Editing a minibinder against the ATP synthase epsilon chain

The target was the ATP synthase epsilon chain: MATMQCDVVSVKESIYSGQVTMLIAKGAGGELGILPGHAPLVTLLQPGPIRVQLENGTEEIVYVSGGVLEVQPHVVTVLADTAIRADNLDEAAILEARKNAEQLLANQKSDLDSAAALASLSEISGQLETIRKIKNRAL

The starting binder was: MDEEARELREFLRDERRRALAEMEEILREEPDPEEAREQLRIFIDIFRALVRLDRDFREYLRRNR

Computed backbone of the complex, before any changes:
């Protein structure tokens, strides 16, 4: 089975580095599946899960807050401000953050405050999506 | 870890964040895909170098406590 080098790197640290058979991510235009040999591509990422599939059939899942995806035929790189392995996401804290962002939106009086709240809700939605991926995989 | 080491590591983290923001802006504004990829390559290299520098600095501190 063909593989490619995959690096997931946040502002703080390298989160994942290894050989993978496929990477699935949310690009600016929708979900992307990257296989070894894919044509060169660079794109913005939306908040959500990065799923990497390994040769042994296992899958690693990392939440990213957004960032940049760079694809070359044998290397794929994810650069993100925030990246967290899905197992380390705190669902209770995420649900509380959603409640606060929704309350802020309900009380907003300006377009700038609304834009910030919507950006927060987008990140929260991506985090919840990532948690669902790991829970559904285990079931 | 002393205060100067902590401040340096925070500075380097902020530099990585700035490099990422520049890459995101290039992707938003550059219509030529080939030119965007070339400009991003430079910032990707900078970002990676800053990550390696922080790792090496942490290892130096561990050895020289």
């Amino acid at each position: 089975m063909a593989t490619m080098q995959c690096d997931v790197v946040s502002v703080k640290e390298s989160i994942y580095s290894g050989q993978v058979t496929m990477l699935i991510a949310k690009g600016a235009g929708g979900e992307l599946g990257i296989l070894p040999g894919h044509a060169p591509l660079v794109t913005l990422l939306q908040p959500g899960p990065i799923r990497v599939q390994l040769e042994n059939g296992t899958e690693e899942i990392v939440y990213v807050s957004g960032g940049v995806l760079e694809v070359q035929p044998h290397v794929v790189t994810v650069l993100a401000d925030t990246a967290i392995r899905a197992d380390n996401l705190d669902e209770a804290a995420i649900l509380e953050a959603r409640k606060n962002a929704e309350q802020l939106l309900a009380n907003q009086k300006s377009d700038l405050d609304s834009a910030a709240a919507l950006a927060s809700l987008s990140e929260i939605s991506g985090q919840l999506e990532t948690i669902r991926k790991i829970k559904n995989r285990a079931l | 870890m002393d205060e100067e080491a902590r401040e340096l590591r925070e500075f380097l983290r902020d530099e990585r964040r700035r490099a990422l923001a520049e890459m995101e802006e290039i992707l938003r504004e550059e219509p030529d895909p080939e030119e965007a990829r070339e400009q991003l390559r430079i910032f990707i290299d900078i970002f990676r170098a800053l990550v390696r520098l922080d790792r090496d600095f942490r290892e130096y501190l561990r050895r020289n406590r």

All structures and binding effects described here were predicted by computation, and none was measured in an experiment.

In step 1, with leucine 20 to histidine and glutamate 24 to tyrosine, the binder was predicted to bind far less tightly. Leu20, on its first helix, had rested against target Val68, Leu79, Ala80 and Asp81, whereas histidine touched Val11 and hydrogen-bonded to Asp81. Position 24 also turned to Asp81, leaving target Leu44, and binder Arg17 lost its salt bridge to Asp81. The new polar contacts probably did not repay the lost hydrophobic packing. Neither edit was kept.

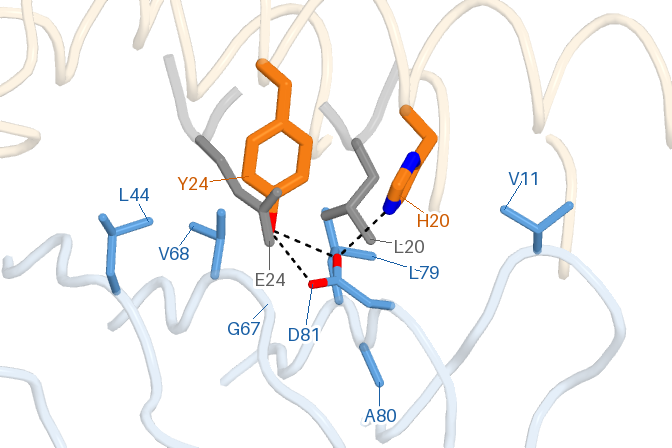
Leucine 20 to histidine and glutamate 24 to tyrosine near target Val11, Leu44 and Asp81, with old side chains gray, new ones orange and target residues blue. Throughout, dashed lines are the polar contacts of just the one model drawn; the text goes by what most predictions agree on, which may be fewer bonds.

Step 2 concerned leucine 27 to glutamate and arginine 48 to histidine. Together they hurt predicted binding badly and were dropped. Leu27 had covered target Val42, Thr43, Leu44 and Val68, while Arg48, on the second helix, had paired with target Asp7 and hydrogen-bonded to Thr77. The variant could not be placed reliably on the target, so its contacts were unknown, though a charge facing a largely nonpolar patch was a plausible cause.

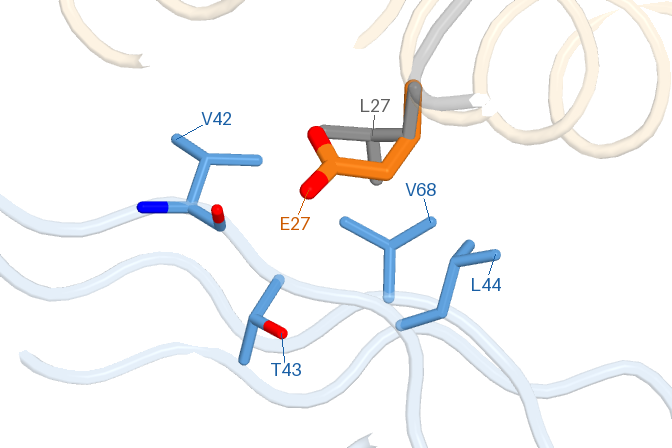
Leucine 27 to glutamate beside target Val42, Thr43, Leu44 and Val68.

In step 3, modelled binding after isoleucine 44 to threonine was worse than that of the parent sequence, the best design up to that point. This second-helix residue still met target Glu70 but no longer reached Leu79, suggesting that threonine was too small or too polar to cover that leucine. Isoleucine stayed.

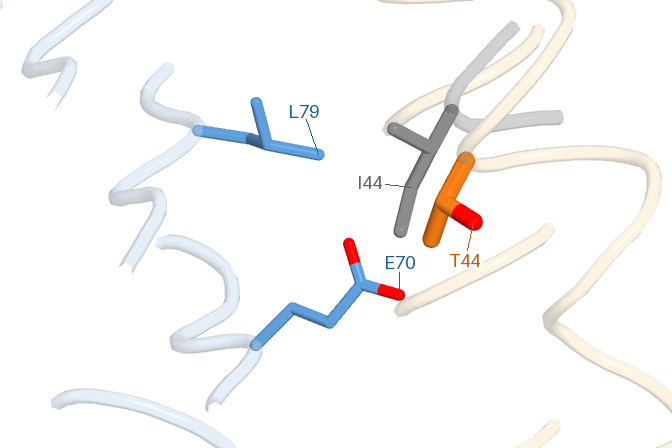
Isoleucine 44 to threonine beside target Glu70 and Leu79.

In step 4, once the binder acquired leucine 40 to valine, the complex was predicted to be more stable. Leu40, on the second helix, had only grazed target Val68. Valine settled against target Val42, and binder Met23 gained a contact with Val68, so the shorter side chain may have let the surfaces fit more closely. The edit entered the parent sequence.

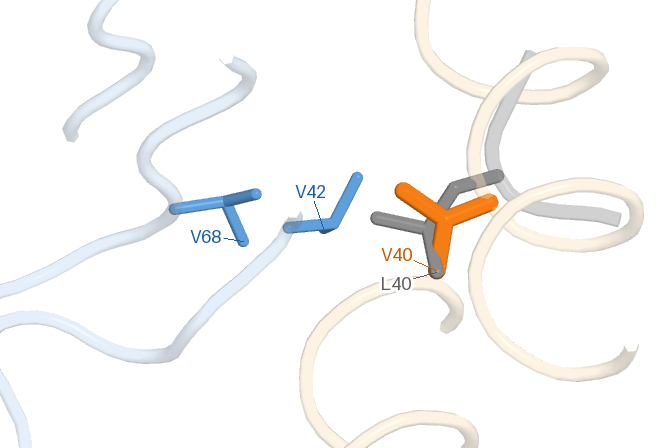
Leucine 40 to valine beside target Val42 and Val68.

Adding arginine 13 to glutamate in step 5 made little difference to computed binding. This first-helix position kept its contact with target Val11 and gained a salt bridge to Lys12 in the same loop. Charge pairs often give up about as much in hydration as they gain, which may have applied here. The edit was not carried forward.

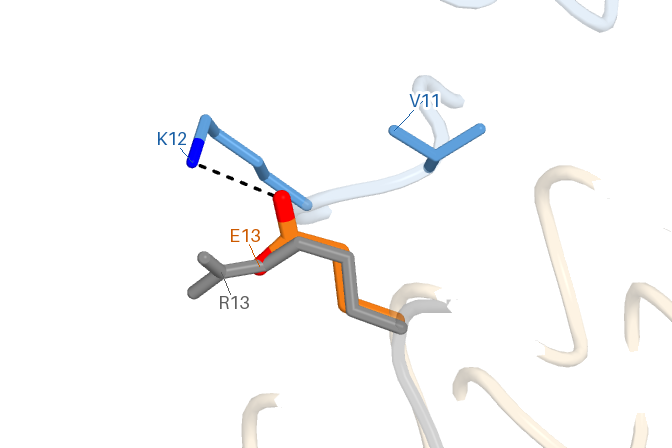
Arginine 13 to glutamate beside target Val11 and Lys12.

In step 6, with glutamate 24 to aspartate and arginine 37 to glutamate, the modelled binder held the target far less tightly. Position 24 still touched target Leu44, now joined by binder Arg28. Arg37, on the second helix, had lain along target Pro40, Leu41 and Val42, but glutamate reached only Val42. That was the visible loss, although its effect could not be separated from the shortening at position 24. Both edits were discarded.

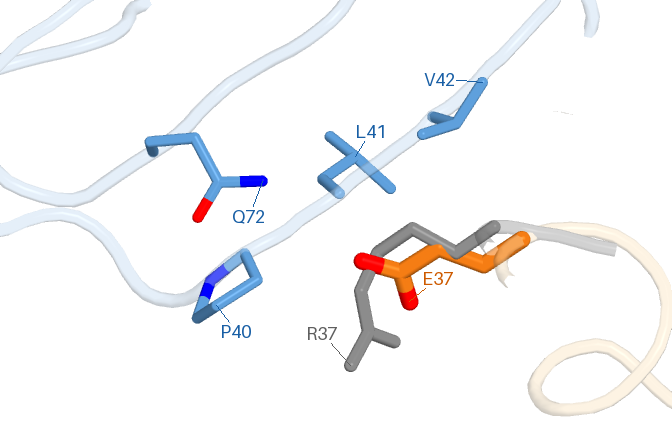
Arginine 37 to glutamate near target Pro40, Leu41, Val42 and Gln72.

Step 7 concerned leucine 27 to aspartate alone. It greatly hurt predicted binding and was rejected. No dependable bound arrangement emerged, but the single edit showed that position 27 mattered in itself. The target patch of Val42, Thr43, Leu44 and Val68 probably needed a hydrophobic partner and could not offset the cost of burying a carboxylate.

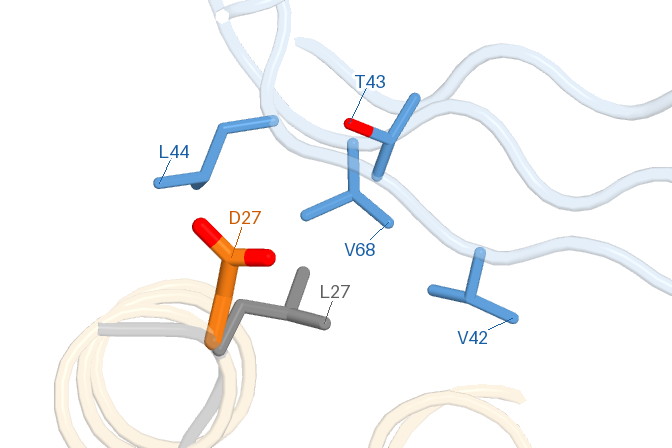
Leucine 27 to aspartate, laid onto the earlier design's pose, beside target Val42, Thr43, Leu44 and Val68.

In step 8, computed binding after arginine 13 to methionine and leucine 20 to valine was worse than that of the parent sequence, which was retained. Met13 kept target Val11 and added Lys12. Val20, however, gave up target Val68, Leu79 and Ala80 and merely brushed Val11 and Asp81. Its shorter reach seemed the likelier cause.

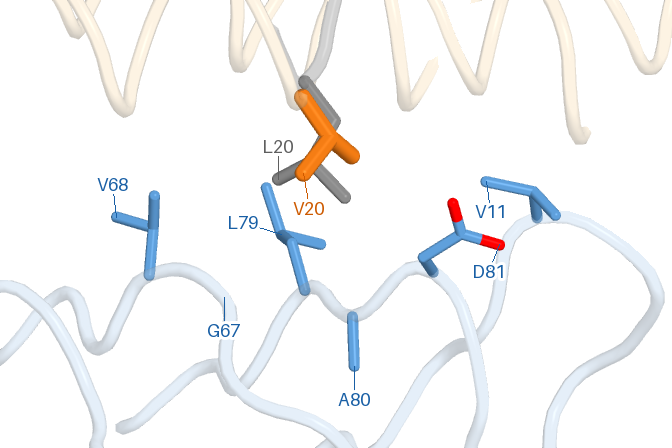
Leucine 20 to valine near target Val11, Val68, Leu79, Ala80 and Asp81.

In step 9, given arginine 13 to glutamine and leucine 20 to tyrosine, the complex was expected to be far less stable. Gln13 still touched target Val11, and Tyr20 kept all of leucine's partners while adding target Gly67. These contacts did not explain the decline, though a bulky ring with a polar tip may have fitted poorly. Neither edit was kept.

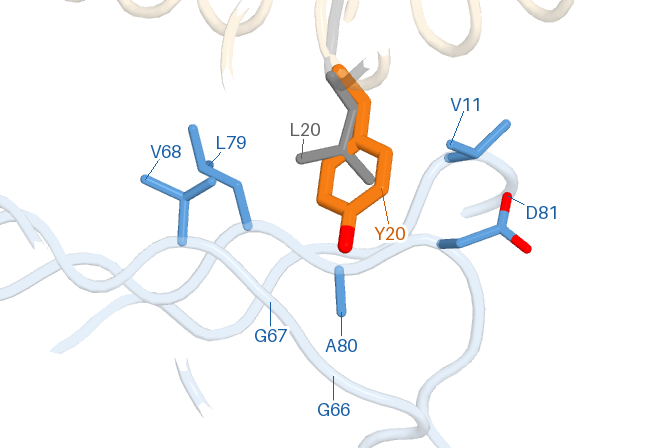
Leucine 20 to tyrosine near target Gly67, Val68, Leu79, Ala80 and Asp81.

Adding arginine 16 to methionine and phenylalanine 47 to tyrosine in step 10 weakened predicted binding. Met16, on the first helix, touched target Val11 but could not make arginine's hydrogen bond to its backbone. Tyr47, on the second, hydrogen-bonded to the backbone of target Val11 and Ala80 but lost phenylalanine's contacts with Val9 and Ser10. Either loss could have been responsible, and the pair was dropped.

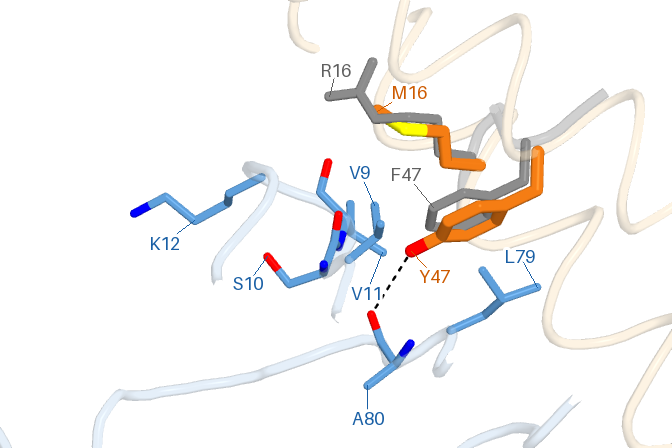
Phenylalanine 47 to tyrosine and arginine 16 to methionine near target Val9, Ser10, Val11, Leu79 and Ala80.

In step 11, with valine 40 to tryptophan and arginine 41 to asparagine, the binder was predicted to bind much less tightly. Trp40 reached target Val68 as well as Val42, but binder Arg37 lost its hold on Pro40, Leu41 and Val42. Asn41 also lacked arginine's faint contacts with target Glu70 and Gln72. The large indole may have displaced its neighbour, although neither edit was tested alone. The parent sequence stood.

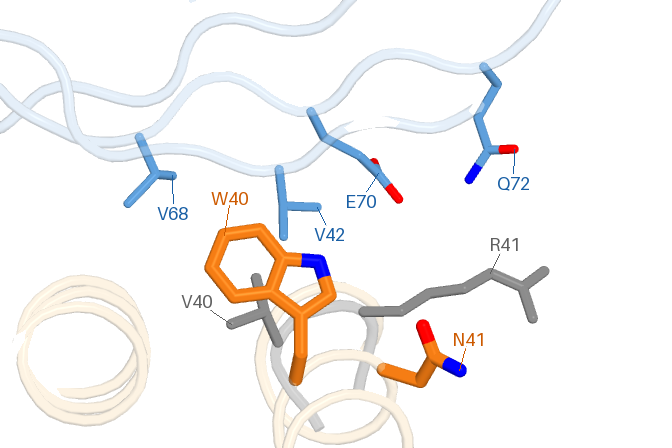
Valine 40 to tryptophan and arginine 41 to asparagine near target Val42, Val68, Glu70 and Gln72.

Step 12 concerned phenylalanine 43 to tyrosine and arginine 48 to lysine, both on the second helix. They helped predicted binding and joined the parent sequence. Lys48 exchanged arginine's salt bridge with target Asp7 for one with Glu70, and leaned on target Thr77 instead of hydrogen-bonding to it. Position 43 made no lasting target contact before or after. The new charge pair may have been better placed, but an indirect contribution from Tyr43 could not be excluded.

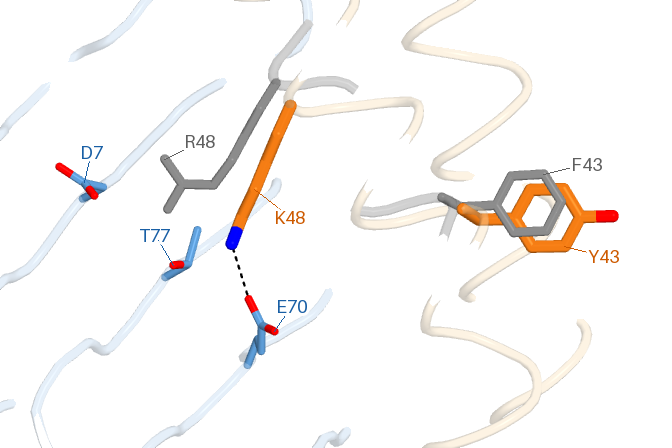
Arginine 48 to lysine and phenylalanine 43 to tyrosine, with target Asp7, Glu70 and Thr77.

In step 13, modelled binding after valine 40 to leucine, a return to the starting residue, was worse than that of the parent sequence. Leucine still touched target Val42, but binder Arg37 lost target Leu41 and Val42. As with tryptophan, extra bulk here seemed to disturb the neighbouring arginine. Valine stayed.

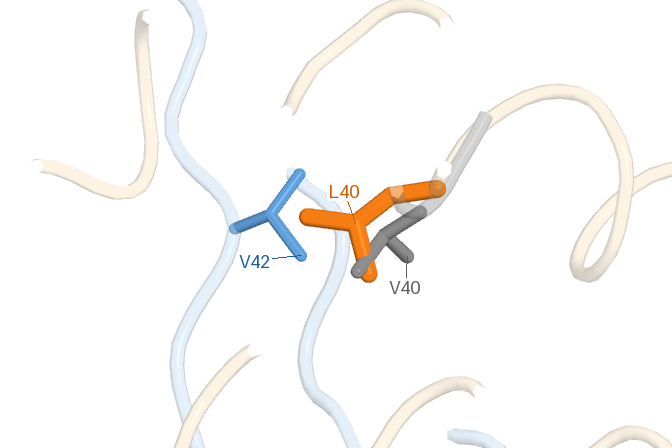
Valine 40 to leucine beside target Val42.

In step 14, once the binder acquired arginine 13 to glutamate and glutamate 38 to arginine, the computed complex was about as stable as before. Glu13 again formed a salt bridge with target Lys12 without evident benefit, and position 38, on the second helix, had no persistent target contact with either charge. Neither edit was adopted.

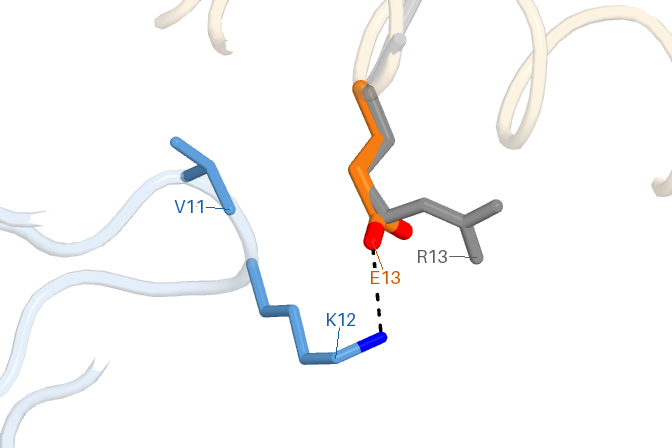
Arginine 13 to glutamate beside target Val11 and Lys12.

Adding leucine 20 to phenylalanine in step 15 made predicted binding weaker, so leucine remained. The ring kept leucine's partners and reached target Gly67, but binder Leu27 lost target Thr43. Since phenylalanine is also hydrophobic, this suggested that shape mattered at position 20, in keeping with the histidine, valine and tyrosine variants.

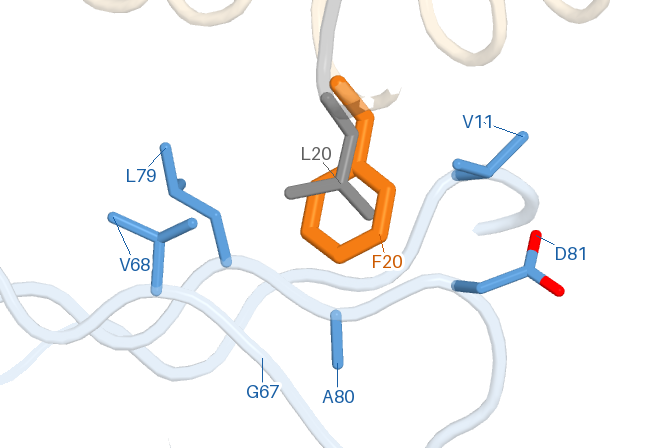
Leucine 20 to phenylalanine near target Gly67, Val68, Leu79, Ala80 and Asp81.

In step 16, with arginine 17 to isoleucine and arginine 37 to glutamate, the binder was predicted to bind about as tightly. Ile17, on the first helix, kept target Val11 but lost the salt bridge to Asp81, and Glu37 again held only target Val42. Binder Arg13 and Phe47 lost target Val11 and Val9 respectively. Binder Glu24 gained a hydrogen bond to the backbone of target Gly67, while approaching the like-charged Asp81. The contacts did not explain why so many losses were tolerated. The result hinted that aspartate at position 24 had contributed to the decline in step 6, although the backgrounds differed. The edits were not kept.

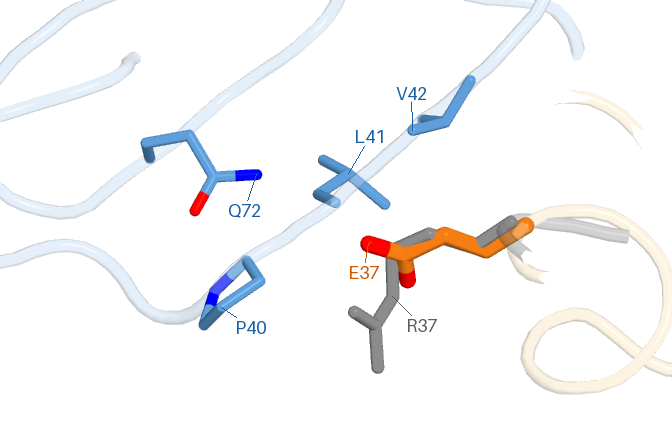
Arginine 37 to glutamate near target Pro40, Leu41, Val42 and Gln72.

In step 17, computed binding after isoleucine 46 to alanine was on par with that of the parent sequence. Neither side chain at this second-helix position consistently met the target, which probably explained the tolerance. Isoleucine was retained.

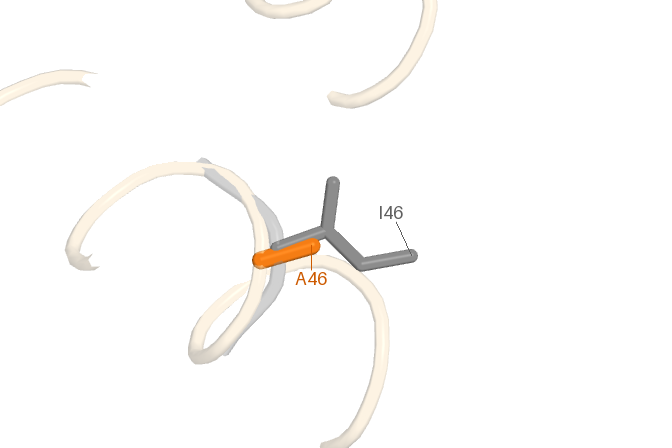
Isoleucine 46 to alanine, with no target residue close enough to be drawn.

The best design came from step 12 and carried leucine 40 to valine, phenylalanine 43 to tyrosine and arginine 48 to lysine. It was predicted to bind far better than the starting binder, with a confidently modelled interface. Its sequence was: MDEEARELREFLRDERRRALAEMEEILREEPDPEEAREQVRIYIDIFKALVRLDRDFREYLRRNR

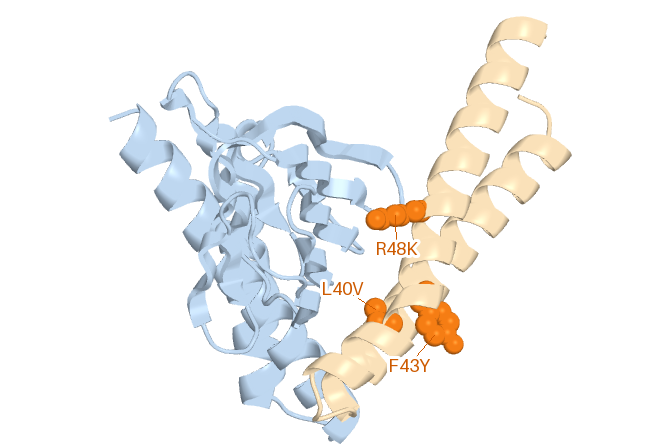
The final complex, with the target pale blue, the binder pale orange and the side chains that differ from the start as orange spheres.

Overall, the predictions favored closely fitted hydrophobic side chains over the target strands bearing Val42, Leu44, Val68 and Leu79. On the binder, that meant leucine at 20 and 27, isoleucine at 44 and a compact valine at 40, alongside Met23, which was never edited, and Phe47, which spanned target Val9, Val11 and Leu79. Around this core, the favored design had Lys48 paired with target Glu70, Arg16 hydrogen-bonded to the backbone of target Val11, and Glu24 against target Leu44, though none of these positions was tested alone.

The predictions disfavored an acid at binder position 27, an aromatic or shorter residue at 20, more bulk at 40 and threonine at 44. They tolerated changes at 13, 38 and 46, and at 17 and 37 together. Extra hydrogen bonds did not rescue variants that gave up hydrophobic packing, and a salt bridge to target Lys12 brought no predicted gain.